# A nanobody against the helices of a chemotaxis protein

The target, a chemotaxis protein from Actinomycetaceae (possibly a single domain of it): MASMLGQLRGELADFQSDATRTGRELEIYLRRFTVQQGRINALIGGSTRRVDAELINTLEQAHRQLTHAIMALDVVAKSTGEYADSL

The starting nanobody (VHH): EVQLLESGGGLVQPGGSLRLSCAASGRTSSDLVIGWFRQAPGKGREFVATIIWRLGITYYGDSVKGRFTISRDNSKNTAYLQMNSLRAEDTAVYYCAAADVFRQGFSEEGSYDYWGQGTQVTVSS

Modelled complex:
Amino acid sequence: MASMLGQLRGELADFQSDATRTGRELEIYLRRFTVQQGRINALIGGSTRRVDAELINTLEQAHRQLTHAIMALDVVAKSTGEYADSL
Amino acid sequence: EVQLLESGGGLVQPGGSLRLSCAASGRTSSDLVIGWFRQAPGKGREFVATIIWRLGITYYGDSVKGRFTISRDNSKNTAYLQMNSLRAEDTAVYYCAAADVFRQGFSEEGSYDYWGQGTQVTVSS
Repeated sequence: MASMLGQLRGELADFQSDATRTGRELEIYLRRFTVQQGRINALIGGSTRRVDAELINTLEQAHRQLTHAIMALDVVAKSTGEYADSL
Repeated sequence: EVQLLESGGGLVQPGGSLRLSCAASGRTSSDLVIGWFRQAPGKGREFVATIIWRLGITYYGDSVKGRFTISRDNSKNTAYLQMNSLRAEDTAVYYCAAADVFRQGFSEEGSYDYWGQGTQVTVSS
């Protein structure tokens, strides 16, 4: 009898946990990426060469995309938890 | 270590606009995250908006999306919250908050290490 609601709550808890864990793993990667980005910027950041500027911009775009992904996973985890609590 | 000073609060009529300022001082980093929270009388703190300083990436709470805009002025180390189409339910003490690095839970007050004293916004006819 209420086992379907219990199953739904279980699936939501698992999904929330997975989204949270994935976000934490990406955050760890982003910190390493940021260190590497900083090292490259220290070596070529003052350059006026076009190819150096393009690399810096590409790294910045990747940083932005990783940040957006982490934000999205955080929002999903929060929304999933709120939905589960509303049942 | 970051020190935050809010300003720009006040009394405004429904439908009006206000701009809040959050001046950051002390040791700040390019990874700075600035958030705005608000607390209405008898309620807990509600997430309003956040900006990731270096990237300019913003996120808004559902209750303010489309009406509020967070921005930054790097030369003044100041974040702004432009509040348009104000409603009575926007009445609250508004707090600026900061973290030295972006992390998960950016919409939760526990993710912020530094807080301002708050500025009152009152929306009434």

The site was helical, comprising target residues between A19 and Q37 and between E60 and K78. It mixed nonpolar side chains such as I70, M71 and V75 with charged ones such as R31, E60 and D74. The nanobody, numbered sequentially along its chain, approached through CDR2 and CDR3. A script chose each mutation and applied it to the working design, the best obtained up to that point. All structures and binding outcomes described here came from computation, not experiment.

## 1. R54K

R54K, in CDR2, was predicted to diminish binding. Arginine had formed a salt bridge with target E60 and a hydrogen bond to H63, whereas the lysine candidate could not be placed reliably. Lysine preserves the charge, so arginine's reach and broad guanidinium group probably mattered too.

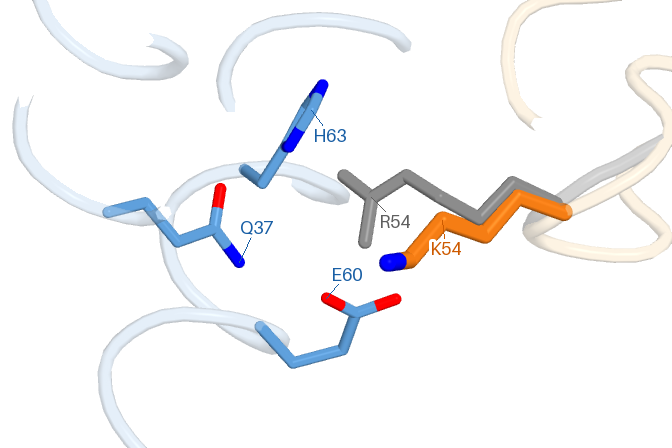
R54K overlaid on the earlier pose near target Q37, E60 and H63, with the old side chain gray, the new one orange and target residues blue. Here and below, any dashes link polar atoms that lie close in one sampled model; the text counts only contacts that most of the models share.

## 2. R103P

The CDR3 mutation R103P also diminished predicted binding. The arginine had lain close to target R31, a pairing of like charges that seemed worth removing. Yet proline left the binding pose uncertain, and the contacts did not explain why.

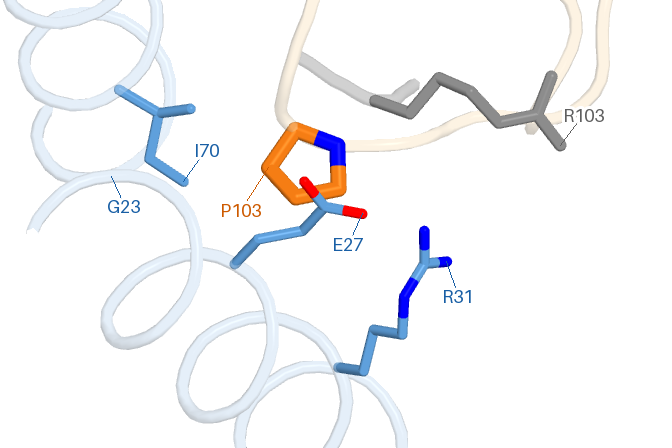
R103P overlaid on the earlier pose, with target G23, E27, R31 and I70.

## 3. Y59V

Y59V was predicted to diminish binding sharply. The CDR2 tyrosine had rested against target V75, and with valine no dependable pose emerged. Valine is hydrophobic but much shorter, and may have been unable to span the gap.

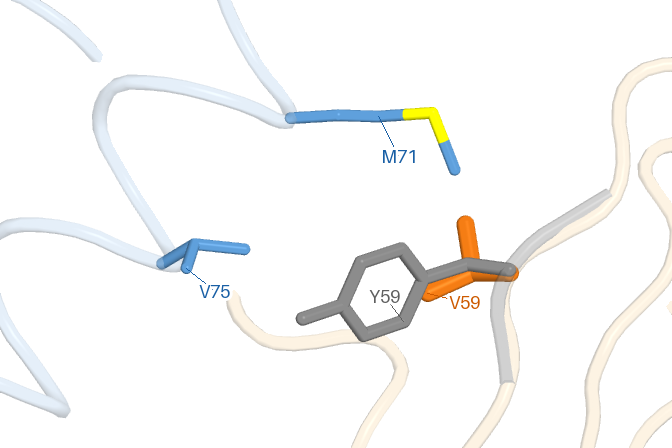
Y59V overlaid on the earlier pose, with target M71 and V75.

## 4. Q104W

Q104W, in CDR3, gave a large predicted boost to binding. Glutamine had lain against target G23 and R24 and hydrogen-bonded to the backbone of T20. Tryptophan traded that bond for packing against T20, kept G23 and R24, and reached across to I70, L73, D74 and A77. The backbone hydrogen bond to E27 survived.

Target G23 has no side chain and A77 only a methyl group, so the broad indole plausibly filled a hollow between helices that glutamine had left partly empty. Elsewhere, binder F106 gained a backbone hydrogen bond to D74, and binder Y59 met M71 as I52 slipped away from it. This candidate became the working design.

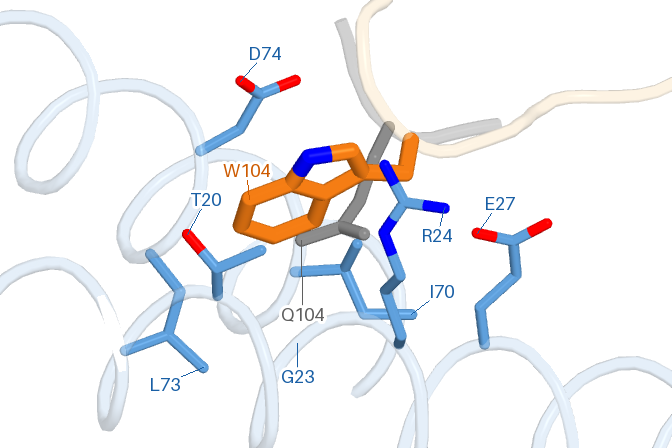
Q104W among target T20, G23, R24, E27, I70, L73 and D74.

## 5. I57F

Predicted binding was diminished by I57F. The CDR2 isoleucine had nestled against target T67, H68 and M71, but phenylalanine retained only M71. Binder I52 and R54 gained contacts, while L55 lost its backbone hydrogen bond to R64, Y59 left M71, and binder E108 lost a salt bridge with K78. The rigid ring apparently fitted this patch less well and unsettled other contacts.

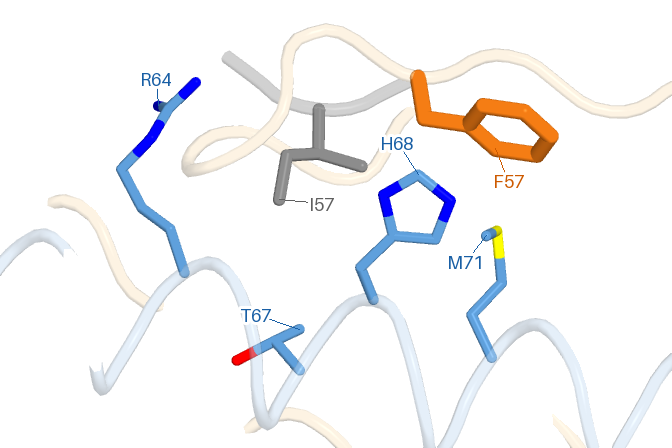
I57F beside target R64, T67, H68 and M71.

## 6. I57T

A smaller residue at the same position, I57T, was likewise predicted to diminish binding. Threonine stayed against target H68 and M71 but lost T67. It branches like isoleucine while being shorter and more polar. Together with the phenylalanine result, this suggested a preference for a medium-sized aliphatic side chain.

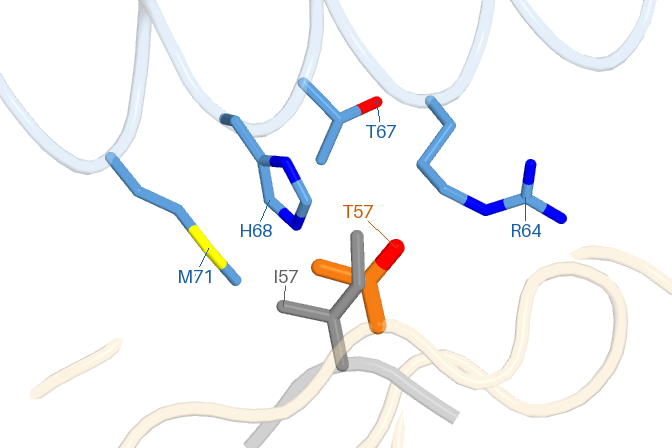
I57T beside target R64, T67, H68 and M71.

## 7. E108W

E108W, in CDR3, greatly diminished predicted binding. Glutamate had paired with target K78, and the tryptophan candidate had no well-defined position on the target. An indole cannot supply the negative charge of a salt bridge, which probably contributed to the loss.

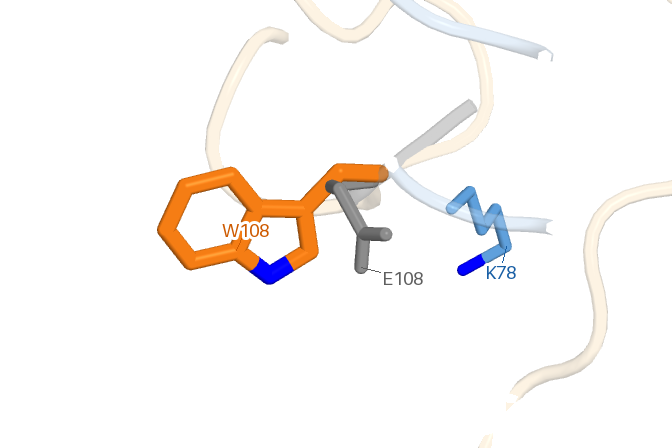
E108W overlaid on the earlier pose, with target K78.

## 8. F106I

With F106I, binding was predicted to diminish substantially. The CDR3 phenylalanine had covered target M71, D74 and V75. Isoleucine kept the backbone hydrogen bond to D74 but none of that packing, and the salt bridge from binder E108 to K78 also disappeared. Hydrophobicity alone seemed insufficient without the ring's shape.

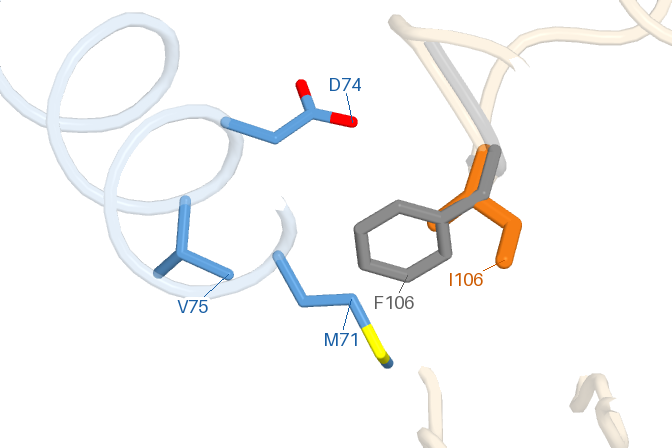
F106I beside target M71, D74 and V75.

## 9. F106R

F106R was predicted to diminish binding steeply as well. The ring's contacts with target M71, D74 and V75 gave way to a complex that could not be modelled with confidence. Arginine might in principle have paired with D74, but a flexible, charged chain was apparently a poor cover for the nonpolar surface beside it.

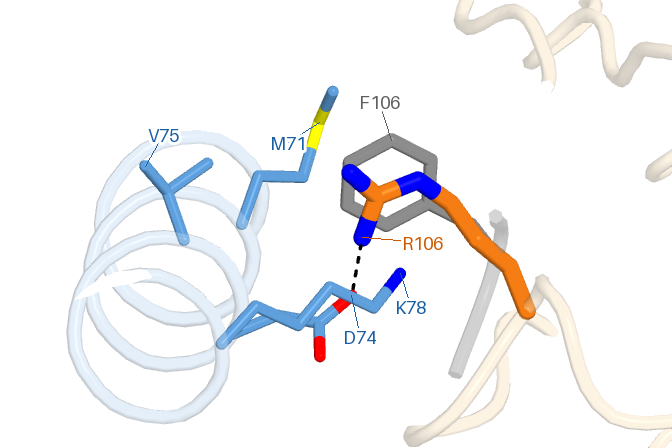
F106R overlaid on the earlier pose, with target M71, D74, V75 and K78.

## 10. I52P

In CDR2, I52P diminished predicted binding. Isoleucine had only grazed target T67 and M71, and proline actually sat more closely against M71, so the contacts did not account for the result. Proline's constrained backbone may have suited the loop poorly.

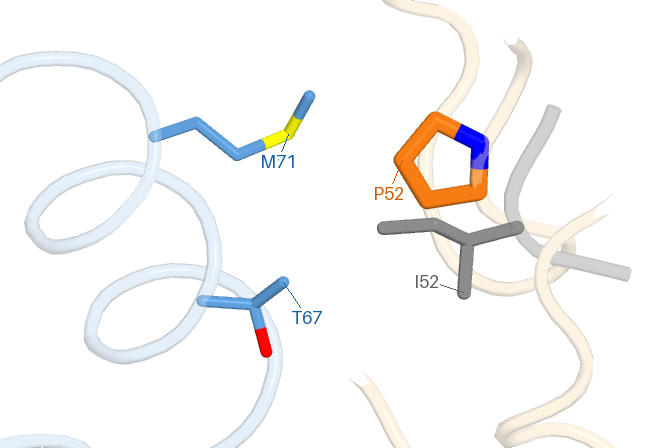
I52P beside target T67 and M71.

## 11. L55F

L55F was predicted to boost binding. The CDR2 leucine had lain along target H63, R64 and T67, with a backbone hydrogen bond to R64. Phenylalanine preserved all of this and extended to E60. Its flat ring probably covered more of the helix, since even charged side chains offer nonpolar stems to lie against.

Binder I52 regained M71, while I57 lost T67 and Y59 lost M71. The candidate, carrying Q104W + L55F, became the working design.

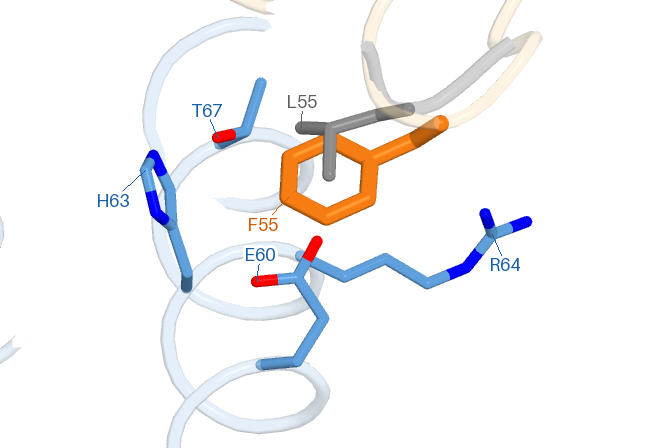
L55F beside target E60, H63, R64 and T67.

## 12. W104S

A large fall in predicted binding followed W104S. Serine kept the backbone hydrogen bond to target E27 and added another bond to that residue, but surrendered all of tryptophan's packing across the helices. Binder F106 also lost its bond to D74 and its contact with V75. As with glutamine, polar bonding seemed a poor substitute for filling this space.

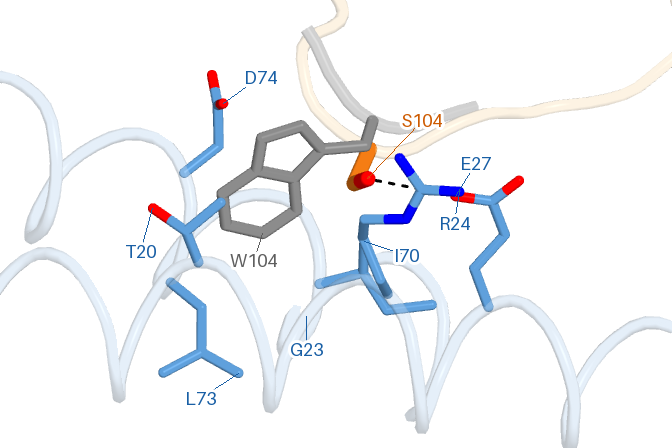
W104S among target T20, G23, R24, E27, I70, L73 and D74.

## 13. F106W

F106W was predicted to diminish binding markedly. Where phenylalanine had met target M71, D74 and V75, tryptophan lay against Q37 in a shifted pose, and binder E108 no longer paired with K78. The larger ring may not have fitted the original arrangement. With aliphatic, charged and larger aromatic replacements all faring badly, the position appeared to select phenylalanine's particular size and shape.

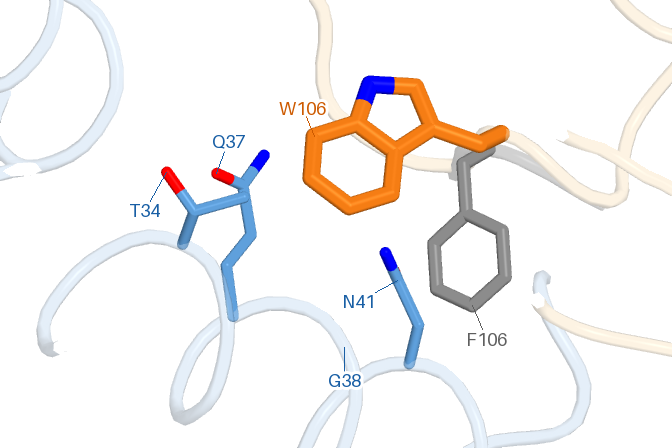
F106W with the old binder overlaid on the new pose, near target T34, Q37, G38 and N41.

## 14. R54N

R54N diminished predicted binding. In the working design, arginine had lain against target E60 and H63 while forming its salt bridge with E60. The shorter, neutral asparagine offered only a hydrogen bond to E60. Like the lysine result, this pointed to a need for reach and shape together with charge.

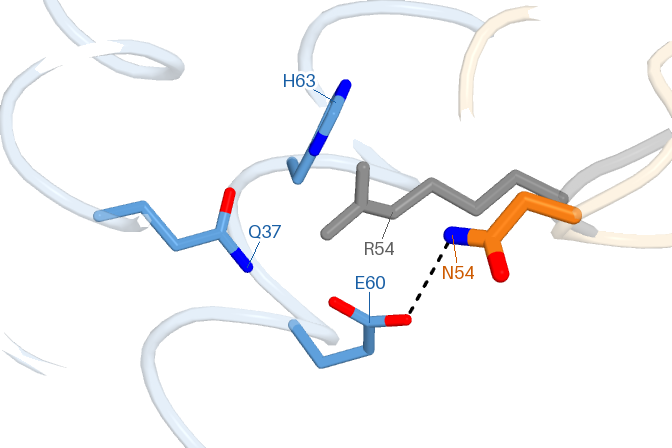
R54N near target Q37, E60 and H63.

## 15. R103N

Binding was predicted to diminish greatly with R103N. Asparagine removed the positive charge near target R31, but the candidate's placement became unreliable. Since proline had also done worse, arginine seemed to serve some purpose here that its contacts did not reveal.

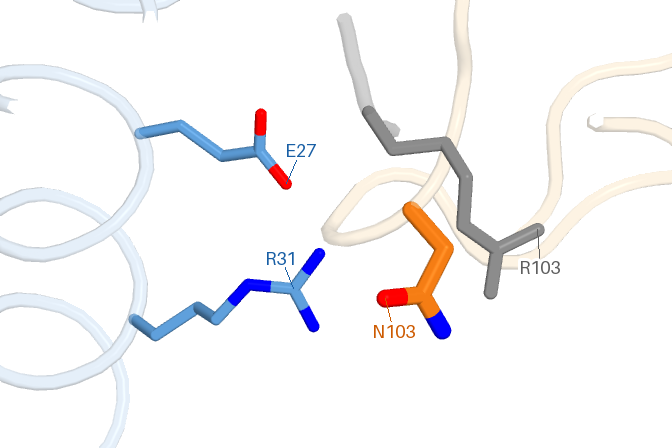
R103N overlaid on the earlier pose, with target E27 and R31.

## 16. R54W

R54W was predicted to diminish binding severely. Tryptophan touched and hydrogen-bonded to target E60, but arginine's salt bridge and its contact with H63 were gone. Nearby, binder F55 lost T67, and I57 exchanged R64 for T67. Bulk with a hydrogen-bond donor apparently could not replace the long, charged side chain.

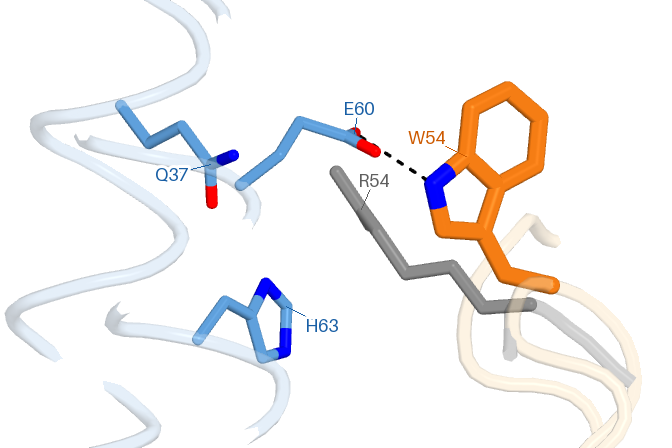
R54W near target Q37, E60 and H63.

## 17. E108F

E108F also greatly diminished predicted binding. The glutamate that paired with target K78 was removed, and no convincing pose was found. This echoed tryptophan and supported a role for the charge, although only aromatic replacements had been tried.

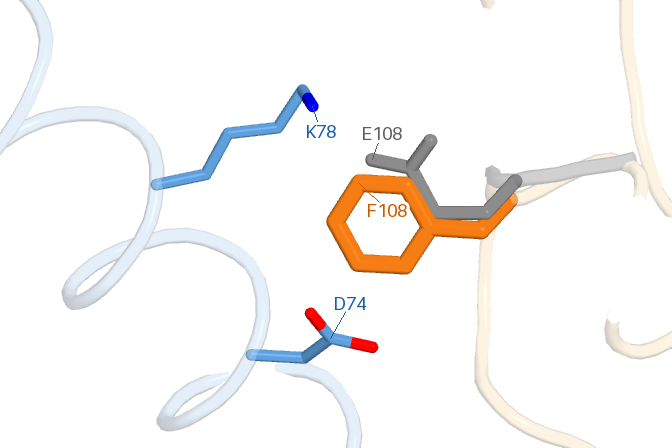
E108F overlaid on the earlier pose, with target D74 and K78.

## What the predictions favored

The best design overall carried Q104W + L55F. It had a confidently modelled interface and was predicted to bind far better than the starting nanobody.

Its sequence: EVQLLESGGGLVQPGGSLRLSCAASGRTSSDLVIGWFRQAPGKGREFVATIIWRFGITYYGDSVKGRFTISRDNSKNTAYLQMNSLRAEDTAVYYCAAADVFRWGFSEEGSYDYWGQGTQVTVSS

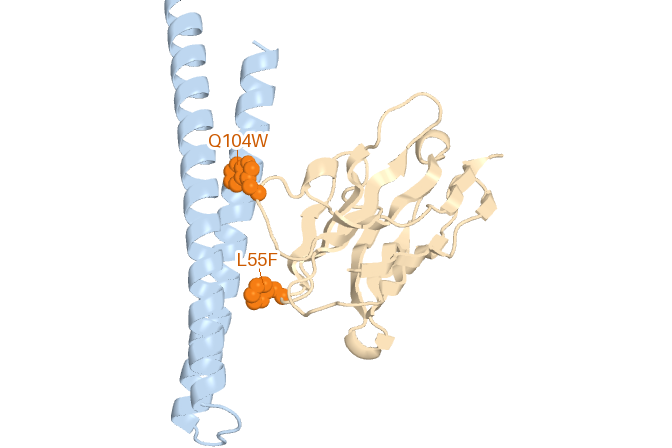
The final complex, with the target pale blue, the binder pale orange and the side chains that differ from the start shown as orange spheres.

The predictions favored aromatic side chains matched to particular surfaces. In CDR3, binder W104 spanned the helices from target T20 and G23 to L73 and A77, and F106 covered M71, D74 and V75. In CDR2, F55 lay along the helix from E60 to T67, Y59 reached V75, and isoleucines at 52 and 57 flanked M71. Binder F102, against T67, I70 and M71, and G105, bonded through its backbone to D74, also took part but were never varied.

Charged partners were favored at either end of this patch: binder R54 for target E60, and binder E108 for target K78. Arginine was also preferred at binder position 103, despite its closeness to target R31.

The changes to avoid, on these predictions, were shrinking the aromatics at 59 or 104, altering the size or character of residues 57 and 106, introducing proline at 52, and replacing R54, R103 or E108 with the residues tried. Added bulk helped where it extended an existing fit, and hurt where it displaced a salt bridge or an already well-matched side chain.